# Substitutions in a minibinder against a Spirosoma response regulator receiver protein

The target was a response regulator receiver protein from Spirosoma, possibly a single domain of it. Its site comprised an exposed β-strand and the helices on either side, offering backbone hydrogen bonds alongside aromatic, aliphatic and charged side chains.

Target sequence: MAKLPGTRRRKVPRIPILVIEDNADHWLIIRSALSQCFPEVEPLWMNNTSQVINHLNTCVSTEKELPRLILTDLYLPRREDGFLLLESLKNHVVFRQLPVVVLSNSEDRKDIEQAYTFSIASYIVKPVSYHQWLNCFYTFRRYWLEAVTLPIHSY

Starting minibinder, 90 residues: MENYLEIRILEKEGDRAKFELVAEIDGIEFYIEFWLDEDGNLEIEYDNSEGKREVEANPKYGYLKIVFYDKDGDPLTMYFNIKNLLKMKQ

Predicted complex (target, then binder):
């Protein structure tokens, strides 16, 4: 959408986040809900886990800002893919500091408990309606800003 | 705004904090005050919620589970890291 001529706008850098989601329809829902509820973020979509570590390494090697948050499903498409990602992030000296939020259809207690062995910031059960996705992200925005991504929290 | 949820610290007392949880989901209002420490000891002090909700701590895995039920009875389920909650500004 083209901007009006002569309008002076303050450009505020948006907060980079990664969204790891193999279901394209869920990505579109997530993108739409984030755009409405959390316009401060700039999401980058990855549809598989193999891209994630390479992307993060590229951020370091090119001096680009690391994502402030990683929002990821567990079944990507298999459960093992998601947990291998969590393990890879936790075992990396730099990337283990990146807060991780799991957003998954799984309500299995074993999945939730295992995810928390990697000290994730939050686990969110994927809602059934777009209205609930908005509720989820409004809630999540406040928790992120106050507890997870604030400068004091990073240290 | 028609829906929201807010968690904040009302008081700190030694190694625990008292939280205020305020929510409105589909016009249903929820209000809970609870104490929580990093060992996962949870004490609900006051609950004036209009709808069905669940609040449960798991000390072994270090999370606080919160469920709110909407007007259709569908759950909105979230798990929060207790250590992160205790770091919130009073």
């Amino acid at each position: 959408m083209a901007k009006l001529p002569g309008t002076r706008r303050r450009k505020v850098p948006r907060i980079p986040i990664l969204v790891i989601e193999d279901n394209a329809d869920h990505w579109l829902i997530i993108r739409s809900a984030l755009s409405q509820c959390f316009p401060e973020v700039e999401p980058l979509w990855m549809n598989n886990t193999s891209q994630v570590i390479n992307h993060l390494n590229t951020c370091v090697s090119t001096e680009k800002e690391l994502p402030r948050l990683i929002l990821t499903d567990l079944y990507l498409p298999r459960r093992e893919d998601g947990f291998l990602l969590l393990e890879s992030l936790k075992n990396h000296v730099v990337f283990r500091q990146l807060p991780v939020v799991v957003l998954s259809n799984s309500e299995d207690r074993k999945d939730i408990e295992q995810a928390y062995t990697f000290s994730i910031a939050s686990y969110i059960v994927k809602p059934v309606s777009y209205h609930q996705w908005l509720n989820c992200f409004y809630t999540f925005r406040r928790y992120w800003l106050e507890a997870v991504t604030l400068p004091i929290h990073s240290y | 705004m028609e829906n929201y949820l807010e968690i904040r610290i009302l008081e700190k007392e030694g190694d625990r904090a008292k939280f205020e949880l305020v929510a409105e989901i589909d016009g249903i209002e929820f209000y809970i005050e609870f104490w929580l420490d990093e060992d996962g000891n949870l004490e609900i002090e006051y609950d004036n919620s209009e709808g069905k909700r669940e609040v449960e701590a798991n000390p072994k895995y270090g999370y606080l589970k919160i469920v709110f039920y909407d007007k259709d009875g569908d759950p909105l389920t979230m798990y929060f890291n207790i250590k992160n909650l205790l770091k919130m500004k009073q």

All structures and binding outcomes here came from computational prediction, and none was measured experimentally. Each mutant was built on and compared with the reference, the best design up to that point.

## 1. Y63E

The binder's Tyr63, in strand 6, lay against the target's Ile112 and Tyr116. Replacing it with glutamate was predicted to destabilize the complex severely. No reliable binding pose emerged, probably because a charged side chain could not replace the ring on this hydrophobic patch.

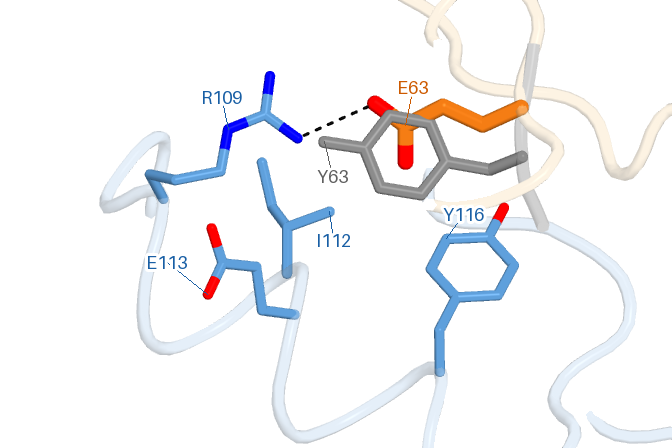
Y63E near the target's Ile112 and Tyr116, with the old side chain gray, the new one orange and target residues blue. Throughout, dashed lines are the polar contacts of just the one model drawn; a bond that most other predictions lack is treated as absent in the text.

## 2. I66A

Ile66, also in binder strand 6, had no persistent contact with the target. Trimming it to alanine left predicted stability essentially unchanged. Ala66 likewise stayed clear of the interface, and the reference was kept.

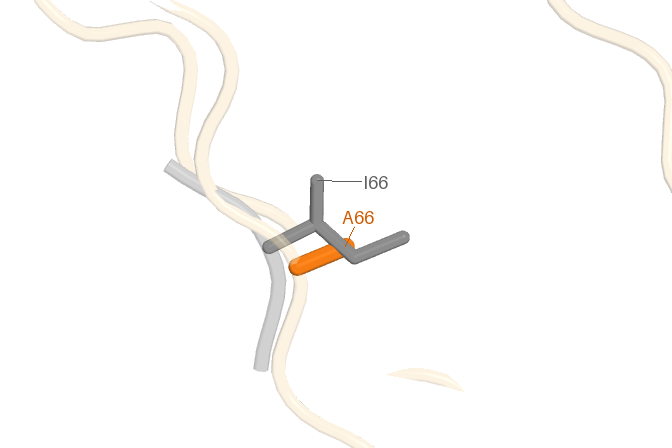
I66A, with no target residue near enough to draw.

## 3. F80Y

In binder strand 7, Phe80 rested against the target's Tyr143. Adding a hydroxyl was predicted to stabilize the complex, and this mutant became the reference. Tyr80 kept that contact and also reached the target's Thr139. The extra packing may have outweighed the loss of a hydrogen bond between binder Asn3 and target His131.

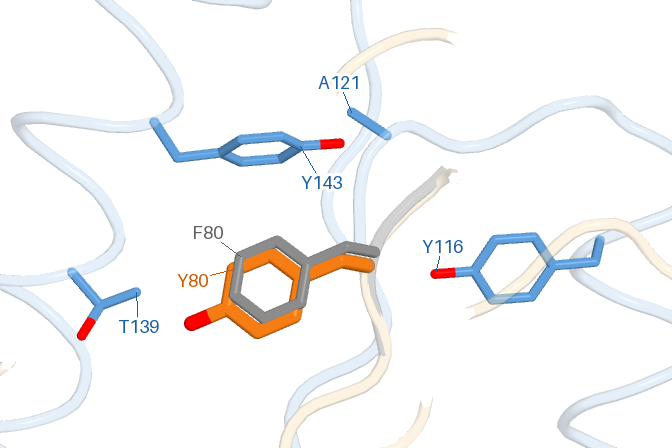
F80Y beside the target's Thr139 and Tyr143.

## 4. N84E

Asn84, in the binder's helix, packed against and hydrogen-bonded to the target's Tyr143. Glutamate here was predicted to destabilize the complex. It only grazed the target's Tyr143 and Ala147, so the lost hydrogen bond and packing were the likely cost.

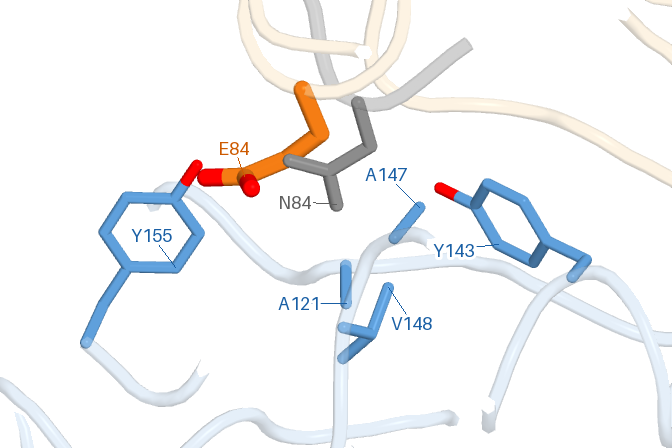
N84E near the target's Tyr143 and Ala147.

## 5. N3S

The binder's loop residue Asn3 now packed against the target's Asn135. With serine in its place, the complex was predicted to be more stable, and N3S was carried forward. Ser3 added a hydrogen bond to Asn135, while binder Glu2 settled against target Tyr138. The shorter side chain may have let the loop fit more closely.

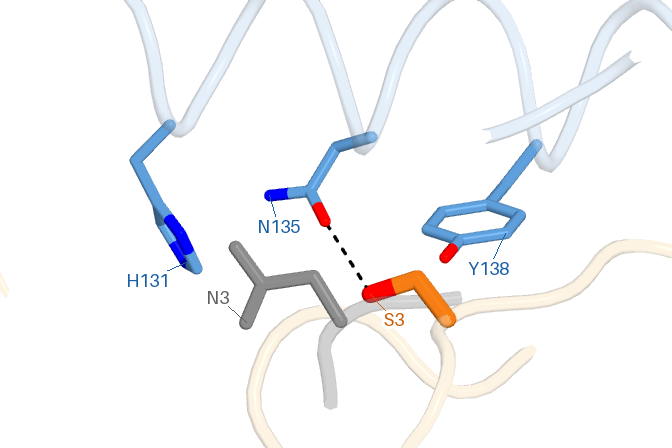
N3S with the target's His131, Asn135 and Tyr138.

## 6. F34Y and Y80H

Binder Phe34, in strand 3, made no lasting target contact, while Tyr80 at this stage packed against the target's Tyr143. Together the substitutions were predicted to stabilize the complex, and both entered the reference.

Tyr34 remained off the interface. His80 kept the packing and hydrogen-bonded to the target's Ser122, although binder Tyr79 lost its backbone bond to that serine and some packing elsewhere disappeared. A compact, polar ring plausibly suited the site, but neither substitution was tested alone.

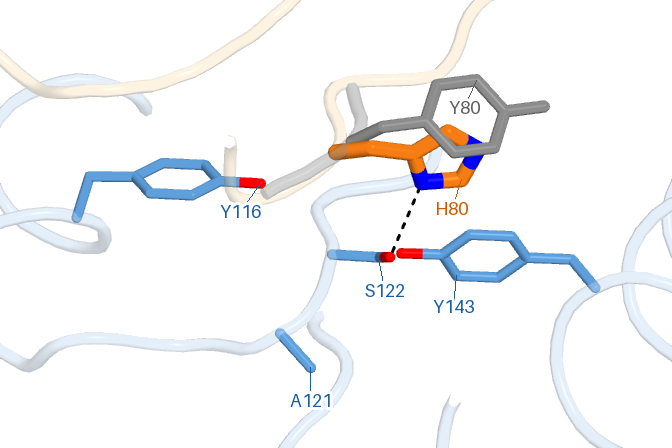
Y80H beside the target's Ser122 and Tyr143.

## 7. N84E

In the new reference, binder Asn84 only brushed the target's Ala121 and Leu150. This time glutamate had no appreciable effect on predicted stability and was not retained. Glu84 grazed Ala121, and binder Tyr79 regained its backbone bond to target Ser122. Unlike in mutant 4, Asn84 had no hydrogen bond to Tyr143 to lose, which probably explained the difference.

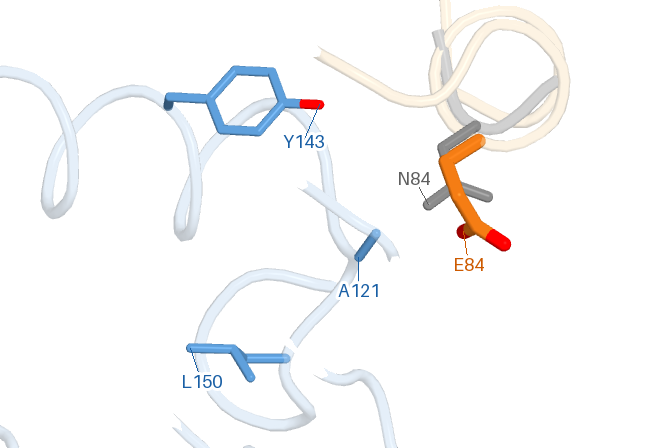
N84E near the target's Ala121, Tyr143 and Leu150.

## 8. Y61E

Tyr61, in a binder loop, covered the target's Glu113 and Thr117. The glutamate mutant was predicted to destabilize the complex greatly. Glu61 formed a salt bridge with target Arg109 but sat near the like charge of Glu113, and binder Asp70 lost its hydrogen bond to target Gln132. The salt bridge apparently could not make up for the repulsion and the missing ring.

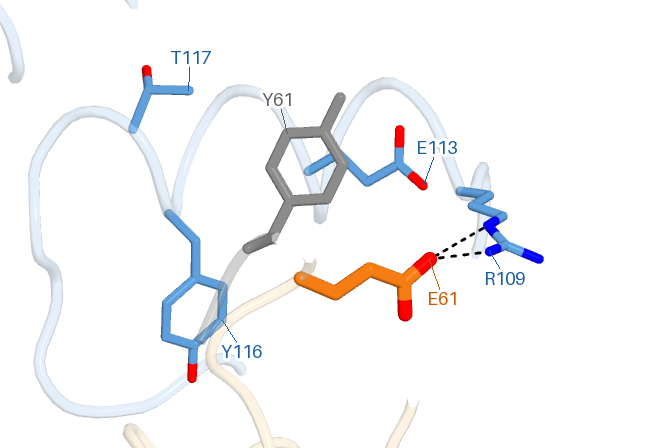
Y61E among the target's Arg109, Glu113 and Thr117.

## 9. H80F and N84E

Binder His80 engaged the target's Ser122 and Tyr143, whereas Asn84 lay at the margin of the interface. Destabilization was predicted for this pair. Phe80 still packed against Tyr143 and made a backbone hydrogen bond to target Tyr116, but lost the bond to Ser122; Glu84 made no consistent contact. Because N84E alone had been neutral on this reference, losing the polar ring was the likelier cause.

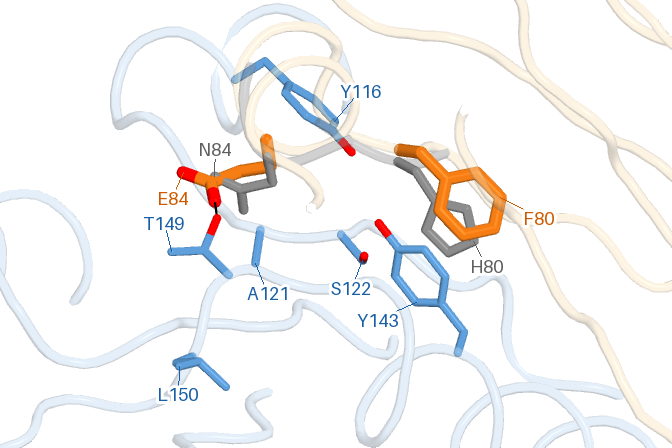
H80F and N84E near the target's Tyr116, Ser122 and Tyr143.

## 10. Y61R and H80W

These substitutions replaced binder Tyr61, which lay on the target's Glu113 and Thr117, and His80, which met its Ser122 and Tyr143. The complex was predicted to be far less stable.

Arg61 formed a salt bridge with Glu113 but left Thr117. Trp80, like phenylalanine, kept Tyr143 and bonded to Tyr116 through its backbone, without the bond to Ser122. Binder Leu85 also lost contact with Tyr143. Either substitution could have been responsible, since each removed contacts lost in earlier destabilized mutants.

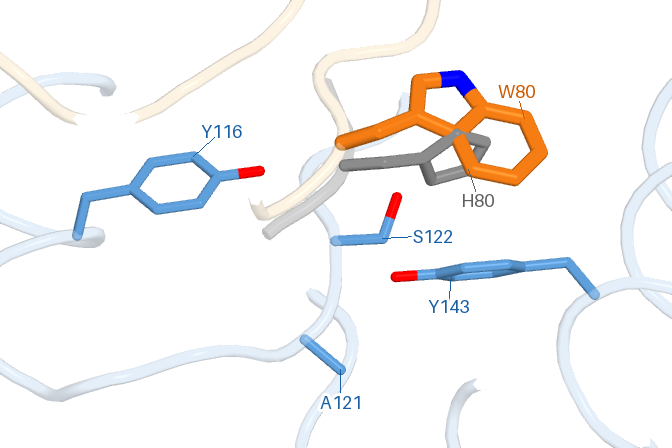
H80W beside the target's Tyr116, Ser122 and Tyr143.

## 11. Y4H and T77V

Tyr4, in binder strand 1, lightly touched the target's Thr139. Thr77, in strand 7, packed against the target's Val125 and paired with its backbone. The double mutant was predicted to destabilize the complex. His4 remained peripheral and Val77 preserved the threonine's contacts, so local interactions did not explain the result. Packing shifted elsewhere, with binder Leu85 leaving target Tyr143, but neither substitution could be singled out.

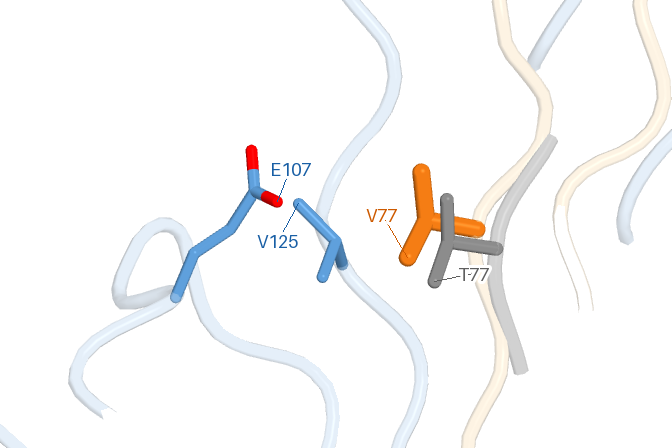
T77V near the target's Glu107 and Val125.

## 12. F68M

Phe68, in binder strand 6, did not engage the target consistently. Methionine was predicted neither to stabilize nor to destabilize the complex appreciably. It too made no regular contact, and the reference stood.

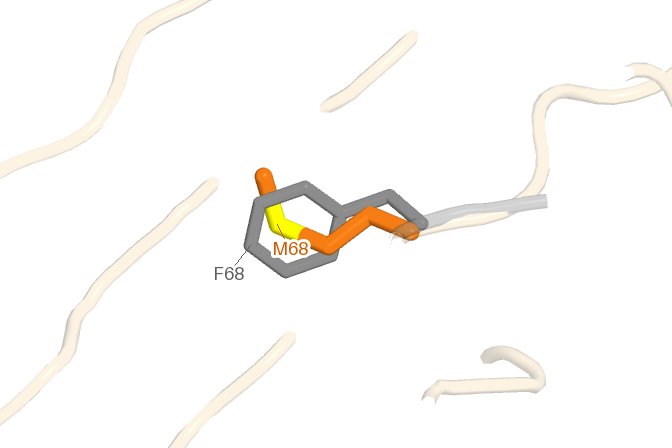
F68M, with no target residue within drawing range.

## 13. N81Y

Asn81, in binder strand 7, packed against the target's Tyr116 and Ala121, paired with the backbone of Ala121 and hydrogen-bonded to the backbone of Ile120. A large destabilization was predicted for tyrosine. Tyr81 kept the packing and pairing and gained a hydrogen bond to target Ser119, but lost the one to Ile120. A small amide able to reach the backbone seemed to fit better than a bulky ring.

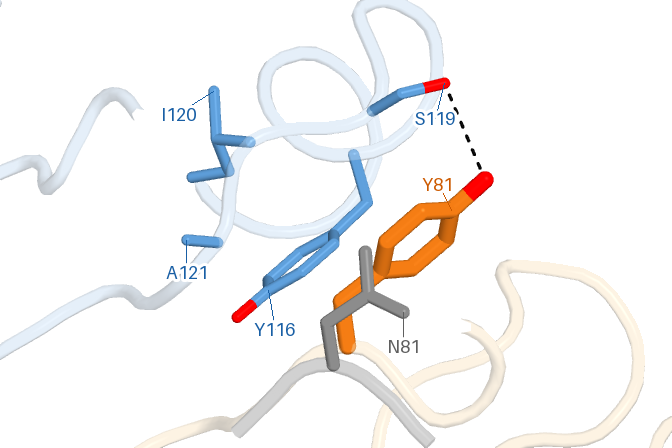
N81Y among the target's Tyr116, Ser119, Ile120 and Ala121.

## 14. D26K and Y63K

The binder's loop residue Asp26 hydrogen-bonded to the target's His131 and Asn135, while Tyr63 covered its Ile112 and Tyr116. Lysine at both positions was predicted to destabilize the complex sharply, leaving no dependable pose. As in mutant 1, a charge had replaced the ring at position 63. That might have sufficed, but reversing the charge at position 26 could also have contributed.

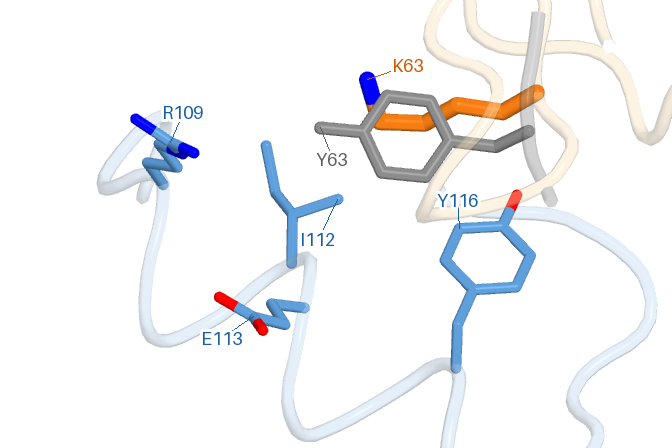
Y63K near the target's Ile112 and Tyr116.

## 15. T77Y

Binder Thr77 met the target's Val125 through both packing and backbone pairing. Tyrosine was predicted to make the complex less stable. Tyr77 retained these interactions and added a hydrogen bond to target Glu107, so the contacts offered no explanation.

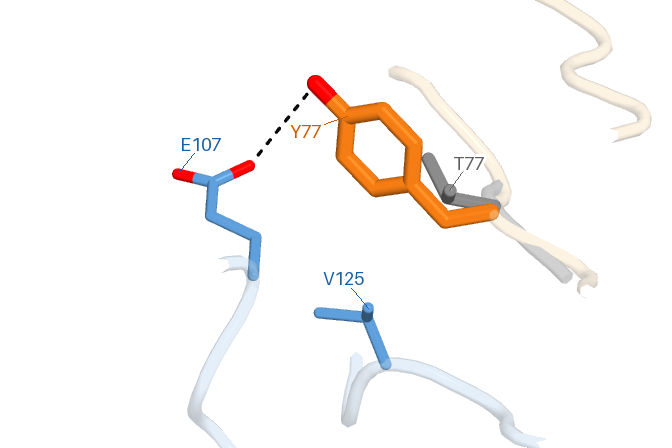
T77Y beside the target's Glu107 and Val125.

## 16. N84G

Binder Asn84 still only skimmed the target's Ala121 and Leu150. Removing its side chain was predicted to destabilize the complex. Gly84 had no stable contact, and binder Asp26 lost its hydrogen bond to target Asn135. Glycine may have loosened the binder's helix, which would fit the tolerance of helix-friendly glutamate on this same reference.

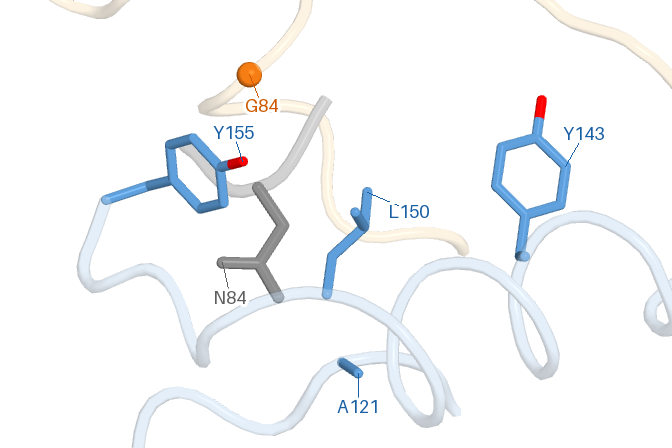
N84G near the target's Ala121, Tyr143 and Leu150.

## The final design and what the target favored

Mutant 6 was the best overall, differing from the start by N3S, F34Y and F80H. Its complex was predicted to be much more stable than the starting one, with a confidently modelled interface.

Final sequence: MESYLEIRILEKEGDRAKFELVAEIDGIEFYIEYWLDEDGNLEIEYDNSEGKREVEANPKYGYLKIVFYDKDGDPLTMYHNIKNLLKMKQ

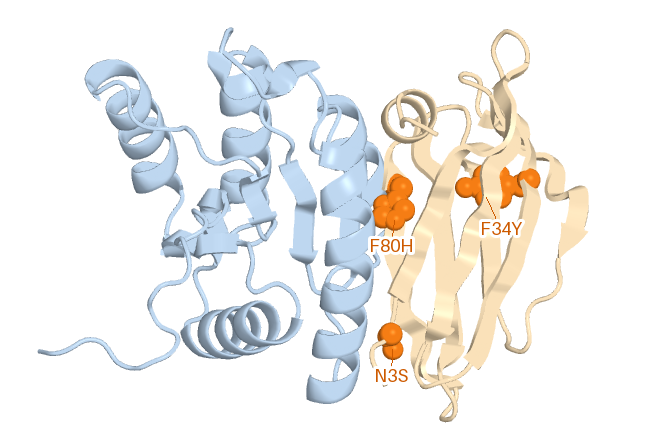
The final complex, with the target pale blue, the binder pale orange and side chains that differ from the start as orange spheres.

The predictions favored a binder strand paired with the target's backbone, joining binder Thr77, Tyr79 and Asn81 to target Val125, Tyr123 and Ala121, respectively. Beside it, binder Tyr61, Tyr63 and Tyr79 covered the target helix running through Ile112, Glu113, Tyr116 and Thr117, although Tyr79 was never varied.

Compact polar side chains were favored elsewhere on the binder: serine at position 3 for target Asn135, asparagine at 81 for the Ile120 backbone, threonine at 77, and probably histidine at 80 for Ser122 and Tyr143. Binder positions 66 and 68 tolerated the changes tried.

The predictions argued against charges at binder positions 61 and 63, tyrosine at 77 or 81, glycine at 84, and probably rings at 80 that could not bond to Ser122. A new salt bridge or hydrogen bond did not by itself improve predicted binding, particularly when it replaced an existing interaction.